# Fitting a Minibinder to a Beta-Lactamase Hydrolase-Like Protein

How do you grip a surface where leucines, prolines and alanines lie beside charged side chains? Covering nonpolar groups releases ordered water, but covering a charge costs energy unless a partner replaces the water it loses. That is the problem posed by our target, a beta-lactamase hydrolase-like protein from Fundidesulfovibrio, at a site made of helices and nearby loops.

Here is the target: MTDPDILNFVRLDDRLACAGQPLPGHFPLLAARGFRAVVNLATEASTGHLPGEAALCRAEGLDFSWIPVPWDAPTSGDFQAFEAWLAPRRAGHVLVHCAKNWRASLFCALYRVLHEGRDPEKAREDVLEVWEPDAAWSALAREVLASRGRDPFLP

And here is our starting minibinder, 87 residues long: SEELRRRLLRLIDELERILSANPESPGEHAGLSFAHLRGRMEEYRRRASEHPEEVPELVIAVEAYLEYAKRMAAMSPAEWARDAFYS

A model of the two together, with the target as the first chain:
Amino acid sequence: MTDPDILNFVRLDDRLACAGQPLPGHFPLLAARGFRAVVNLATEASTGHLPGEAALCRAEGLDFSWIPVPWDAPTSGDFQAFEAWLAPRRAGHVLVHCAKNWRASLFCALYRVLHEGRDPEKAREDVLEVWEPDAAWSALAREVLASRGRDPFLP
Amino acid sequence: SEELRRRLLRLIDELERILSANPESPGEHAGLSFAHLRGRMEEYRRRASEHPEEVPELVIAVEAYLEYAKRMAAMSPAEWARDAFYS
Repeated sequence: MTDPDILNFVRLDDRLACAGQPLPGHFPLLAARGFRAVVNLATEASTGHLPGEAALCRAEGLDFSWIPVPWDAPTSGDFQAFEAWLAPRRAGHVLVHCAKNWRASLFCALYRVLHEGRDPEKAREDVLEVWEPDAAWSALAREVLASRGRDPFLP
Repeated sequence: SEELRRRLLRLIDELERILSANPESPGEHAGLSFAHLRGRMEEYRRRASEHPEEVPELVIAVEAYLEYAKRMAAMSPAEWARDAFYS
């Protein structure tokens, strides 16, 4: 039984994965693989936006939330909203996704370094396997880490 | 409502006709076989009868499946790329 073939899917541990936008047929598969919660970090303007996603998730018993993070203007507040959403759900099996796994992979890496003891060098590798963050996203990551007394881990 | 339940059942019928007409489905690329999808539609029919409050959301879900199935049925297996669906 393998992980779903969702765009740019990355398995982070037994209970956490990040990915790009799932297709409609993926939601029953996520449920069958034991996923319990899904968060979408993309916006309505994002490529691949799926208007019926909440209904597809709920029809399969998945706990769904939409926390849109603007591509051009992400903030530390966006990350804080993600933290608040994930923390109570982290013991379950969670998918964090956006359009192409760019936002999702970075937010997951930050969370795991800040809250779960992920080695920063390995967290950097997790992100770089998916994309090289641009200046705005690297600056956001530095701001989030610095506000918590942590050194940056992205190039 | 009864009209919305009738709409749901008509949408499910249409989806199943597309699935039956396309036995070599793109389901593996979307992570779902057509047999599994038929099982979901049987479940949705049952839930529409037993839990009518769920019908509005089931309509939205089946509409999304139907749009996906129609798009994939128009593609060859070689065209089953995520980019084509996301365009």

All structures and binding effects here are model predictions, and experiments might disagree.

At the start, the binder's fourth helix lies across target L23, P24, A55 and L56, and pairs its E57 with target R58. The third helix offers R40 and Y44 to target E60. Each step mutates the binder and is judged against the baseline, the best design so far.

## 1. Y68->F

We begin in the fourth helix with Y68->F, and predicted affinity rises. Both rings rest against target L23 and P24, so the difference is the hydroxyl. A plausible reading is that these nonpolar neighbours suit a ring with no polar group to satisfy. F68 joins the baseline.

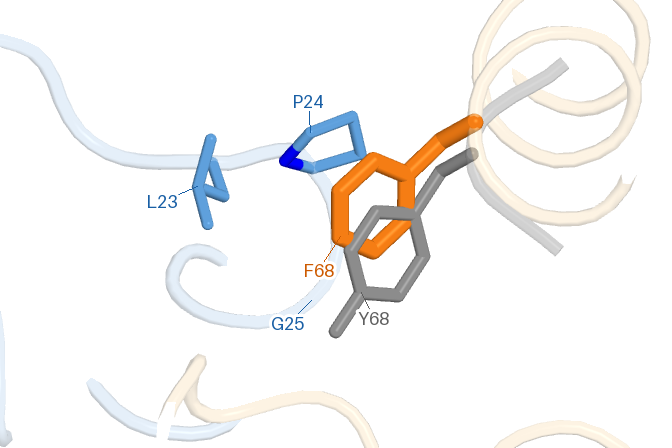
Y68->F beside target L23, P24 and G25, with the old side chain gray, the new one orange and the target residues blue. The close-ups each come from a single predicted structure, whose polar contacts are dashed; the text follows the consensus of the predictions, so the two can differ.

## 2. A61->F

In the same helix, A61->F is predicted to be severely damaging. The alanine's methyl group fits against target A55 and L56, whereas with phenylalanine the model cannot place the binder reliably. There is probably no room for a ring where the helices meet so closely. We keep alanine.

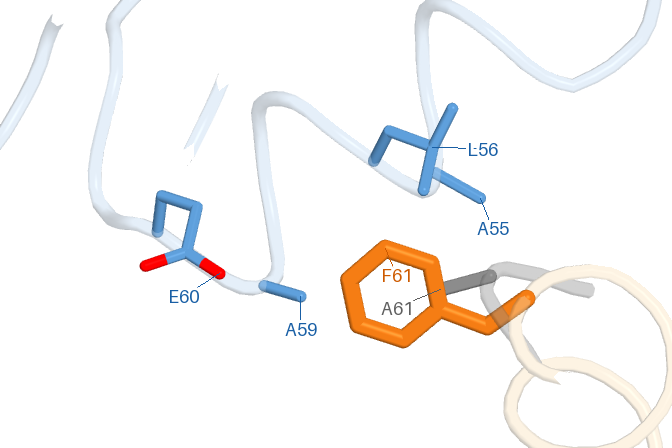
A61->F with target A55, L56, A59 and E60.

## 3. R40->H and F85->M

With R40->H and F85->M, the design is predicted to bind far more weakly. Binder R40 forms a salt bridge with target E60, and F85, in the tail, covers target L23. The variant has no dependable bound structure. Histidine is shorter and mostly uncharged, and methionine lacks a flat ring, so either could be responsible. Neither stays.

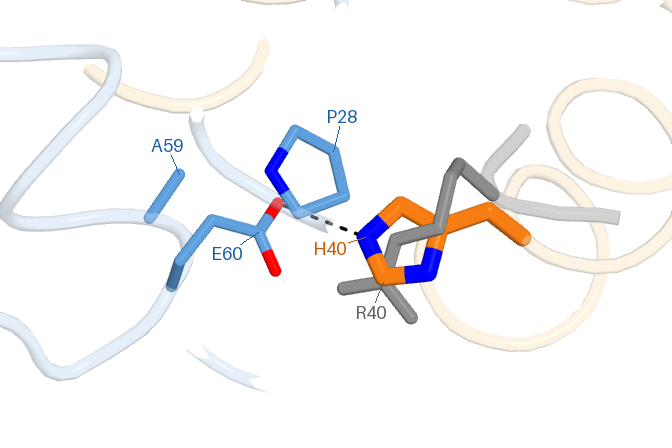
R40->H near target P28, A59 and E60.

## 4. R17->D and L32->V

Next come R17->D in the first helix and L32->V in a loop, a pair predicted to be beneficial. Position 17 makes no lasting contact with the target in either form. At 32, leucine meets target G25, while valine meets both G25 and H26. Binder H36 also settles against target L29, and binder R40 against target E60. The shorter side chain may let this region sit closer, though we haven't separated the mutations. Both enter the baseline.

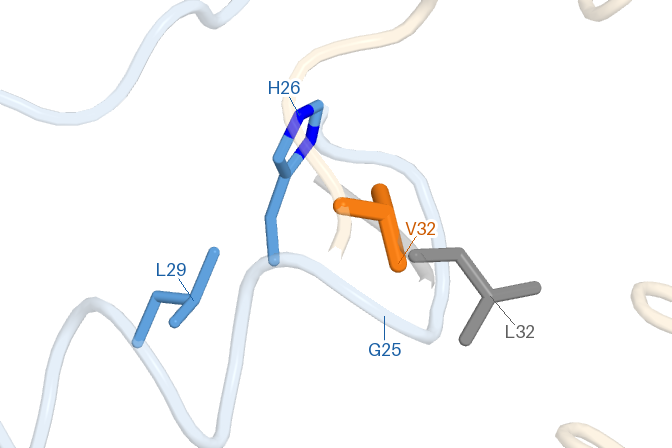
L32->V beside target G25, H26 and L29.

## 5. V32->Y and Y44->F

Now take V32->Y with Y44->F: predicted affinity falls sharply. Tyrosine at 32 trades target G25 and H26 for L29. Phenylalanine at 44 gives up the hydrogen bond to target E60 and the close fit against A59 and E60, and binder H36 and R40 lose packing too. Loop bulk and the missing hydroxyl are both plausible causes. The baseline stands.

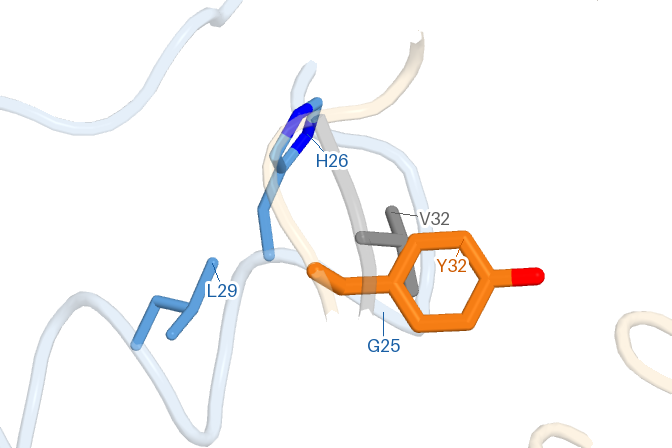
V32->Y with target G25, H26 and L29.

## 6. Y44->A, R47->L, I60->V and Y65->M

Across the third and fourth helices, Y44->A, R47->L, I60->V and Y65->M are predicted to be strongly deleterious. In the baseline, Y44 hydrogen-bonds to target E60, and R47 to the backbone of target A59. Binder I60 touches target A55, while Y65 spans target P24, P28 and L56. No convincing complex emerges for the variant, but the new side chains cannot make those hydrogen bonds and offer less surface. We discard the set.

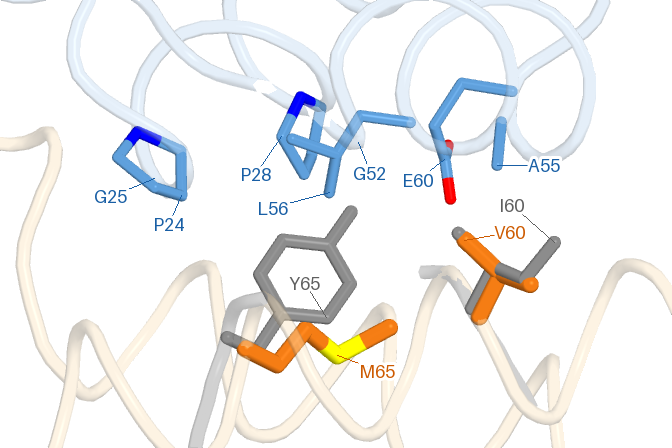
Y65->M and I60->V, with the variant overlaid on the earlier pose, near target P24, P28, A55 and L56.

## 7. G31->Y, R47->Y, L58->M and R82->Y

Combining G31->Y, R47->Y, L58->M and R82->Y makes the design much less likely to bind, by the model. Beforehand, binder G31 and L58 only graze the target, R47 bonds to the backbone of target A59, and R82, in the fifth helix, leans on target L7. The added rings might crowd the interface, but the variant's placement is too uncertain to tell. Nothing carries forward.

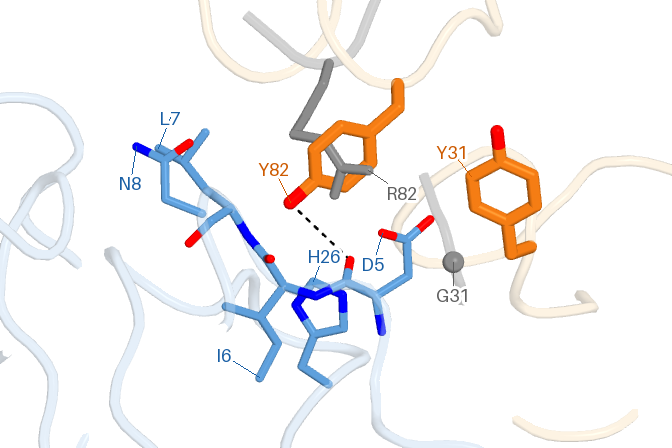
R82->Y and G31->Y among target D5, I6, L7, N8 and H26.

## 8. L37->E, E57->Q, L58->I and F68->W

This step brings L37->E, E57->Q, L58->I and F68->W, and predicted affinity drops steeply. The binder shifts position. Its E37, in the third helix, now hydrogen-bonds to the backbone of target G25, and W68 reaches target L50 as well as L23 and P24. But neutral Q57 loses the salt bridge to target R58, and binder A30 loses its backbone hydrogen bond to target H26. The new contacts apparently fail to repay those losses, so we keep the baseline.

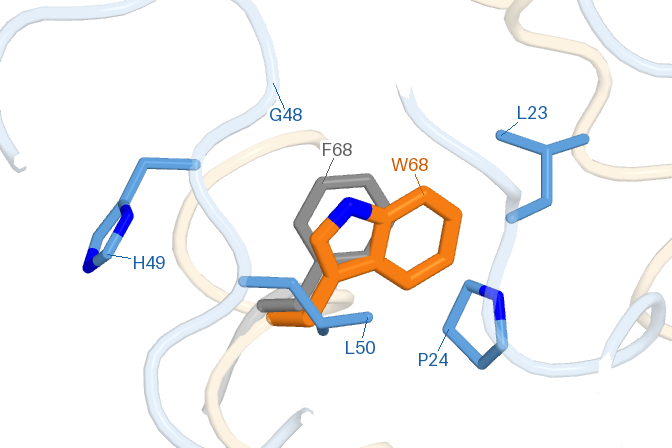
F68->W, with the old binder overlaid on the new pose, near target L23, P24 and L50.

## 9. E57->G, A64->I, D83->G and Y86->F

A variant carrying E57->G, A64->I, D83->G and Y86->F is predicted to bind more weakly. Isoleucine at 64 adds target P24 and G52 to the existing contact with L56, but glycine at 57 cannot pair with target R58. In the tail, G83 loses a faint touch on target L7. Binder Y86 lies against target L7, Q21 and L23 and hydrogen-bonds to the Q21 backbone, whereas F86 holds none of these. That hydroxyl may anchor the tail, though its effect isn't isolated. The baseline is unchanged.

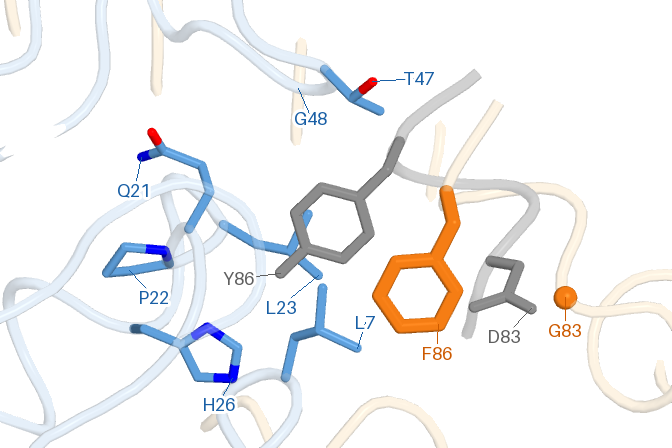
Y86->F and D83->G near target L7, Q21, P22 and L23.

## 10. H29->D and L58->V

H29->D in the second helix, with L58->V in the fourth, is predicted to be highly damaging. Position 29 only brushes target D5 before and after, and position 58 loses a marginal contact with target A59. Nearby, binder A30 loses its hydrogen bond to target H26, and V32 leaves target G25. Repulsion between the aspartates could contribute, but such light contacts hardly explain so large an effect. We keep neither.

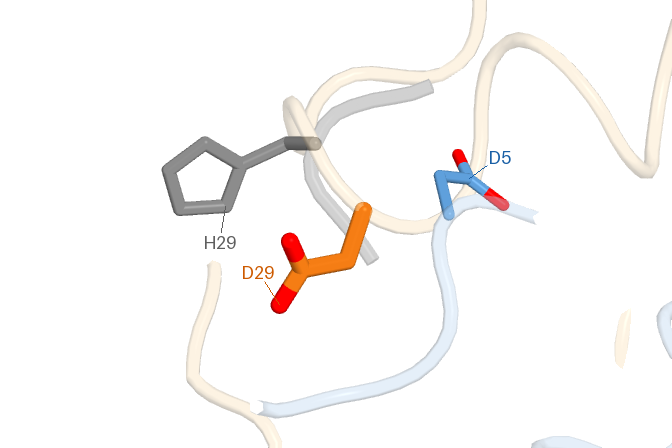
H29->D and target D5, with the old binder overlaid on the new pose.

## 11. R40->Q, A61->T, Y65->K and R82->W

With R40->Q, A61->T, Y65->K and R82->W, predicted affinity falls a long way. The model finds no trustworthy arrangement, so we reason from the old contacts. Glutamine removes the charge facing target E60, threonine adds a polar branch against target A55 and L56, and lysine brings a charge to target P24, P28 and L56. Tryptophan adds bulk beside target L7. Any could contribute, and none is retained.

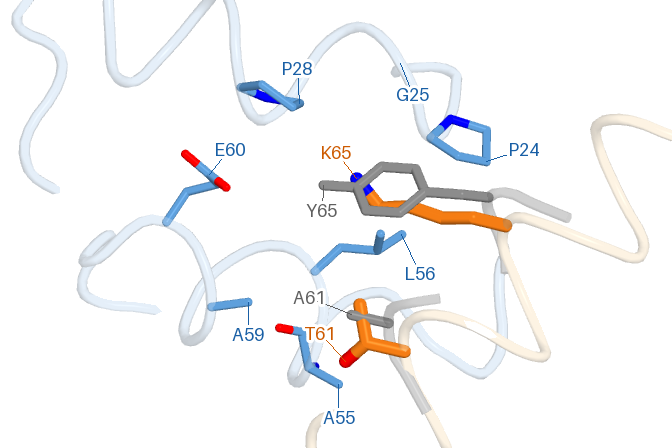
Y65->K and A61->T, with the variant overlaid on the earlier pose, near target P24, P28, A55 and L56.

## 12. V32->S

On its own, V32->S is predicted to be deleterious. Valine sits against target G25 and H26, while serine merely skims target L23. Binder A30 again loses its backbone hydrogen bond, and H36 and R40 lose some packing. This suggests that a compact nonpolar side chain at 32 helps seat its neighbours. Valine stays.

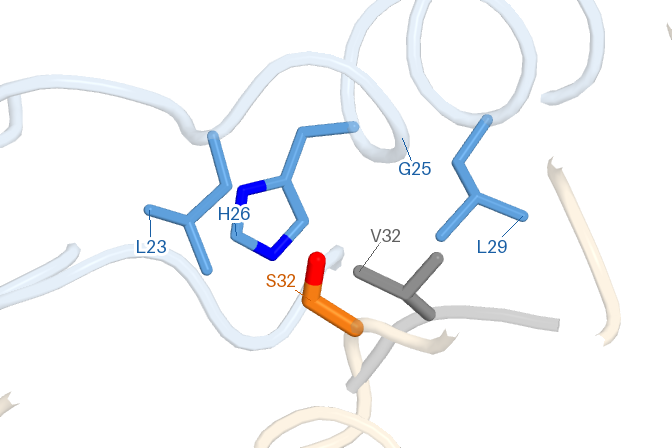
V32->S beside target L23, G25, H26 and L29.

## 13. D17->R, N22->L, P26->A and D83->G

Together, D17->R, N22->L, P26->A and D83->G are predicted to be advantageous. The contacts don't explain why. Binder positions 17, 22 and 26, running from the first helix into the second, have no persistent contact with the target, and 83 just loses its slight touch on target L7. An effect on the binder's own fold is possible. This becomes the baseline, with the original arginine back at 17.

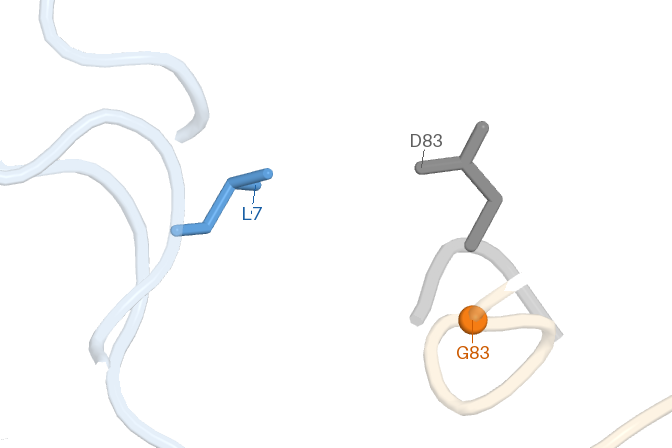
D83->G near target L7.

## 14. H36->Y

In the third helix, H36->Y is predicted to be neutral. Either ring lies against target P28 and L29, although binder R40 loses its packing against target E60 in the variant. The site seems to accept both aromatic shapes. With no clear gain, we keep histidine.

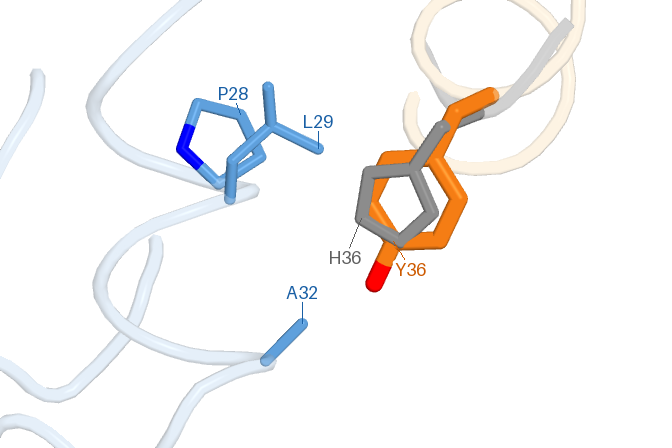
H36->Y with target P28, L29 and A32.

## 15. S33->M and Y44->R

S33->M and Y44->R leave the design far less likely to bind, by the model. In the loop, serine only brushes target L29, while methionine reaches target L23, G25 and H26. Yet binder A30 loses its hydrogen bond, and V32 moves from target G25 to L29. Arginine at 44 scarcely meets target E60 despite its opposite charge, and the tyrosine's hydrogen bond is gone. Either disruption could account for the result, and neither mutation stays.

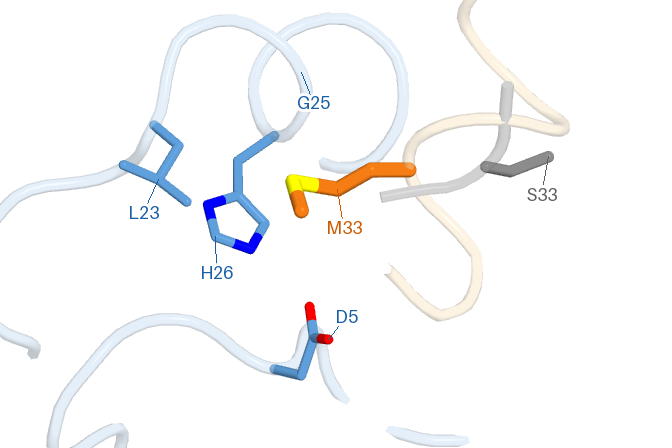
S33->M among target D5, L23, G25 and H26.

## What this target wants

The best design is the baseline from step 13, predicted to bind far more tightly than the start, with a confidently modelled interface. It carries N22->L, P26->A, L32->V, Y68->F and D83->G.

Its sequence is: SEELRRRLLRLIDELERILSALPESAGEHAGVSFAHLRGRMEEYRRRASEHPEEVPELVIAVEAYLEFAKRMAAMSPAEWARGAFYS

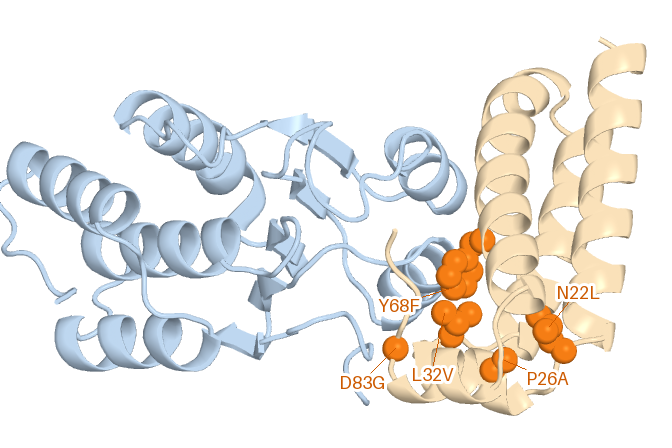
The final complex, with the target pale blue, the binder pale orange and the side chains that differ from the start as orange spheres.

The predictions favor a nonpolar centre with carefully matched sizes. Binder I60, A61 and A64 cover target A55 and L56, with 61 best kept small. Binder Y65 spans target P24, P28 and L56, and at 68 phenylalanine is preferred to tyrosine against target L23 and P24. Compact, nonpolar valine suits position 32 beside target G25, and position 36 accepts histidine or tyrosine.

Around that centre, they favor keeping the polar partners: binder R40 and Y44 for target E60, binder E57 for target R58, and binder R47 for the backbone of target A59. In the binder's tail, F85 and Y86 cover target L23, and Y86 also bonds to the backbone of target Q21. Support for these comes from combined mutations, so their individual worth is less certain.

The predictions argue against a large ring at 61, serine at 32, and sets of mutations that strip away those polar partners or pull binder A30 from target H26, even when new contacts appear elsewhere.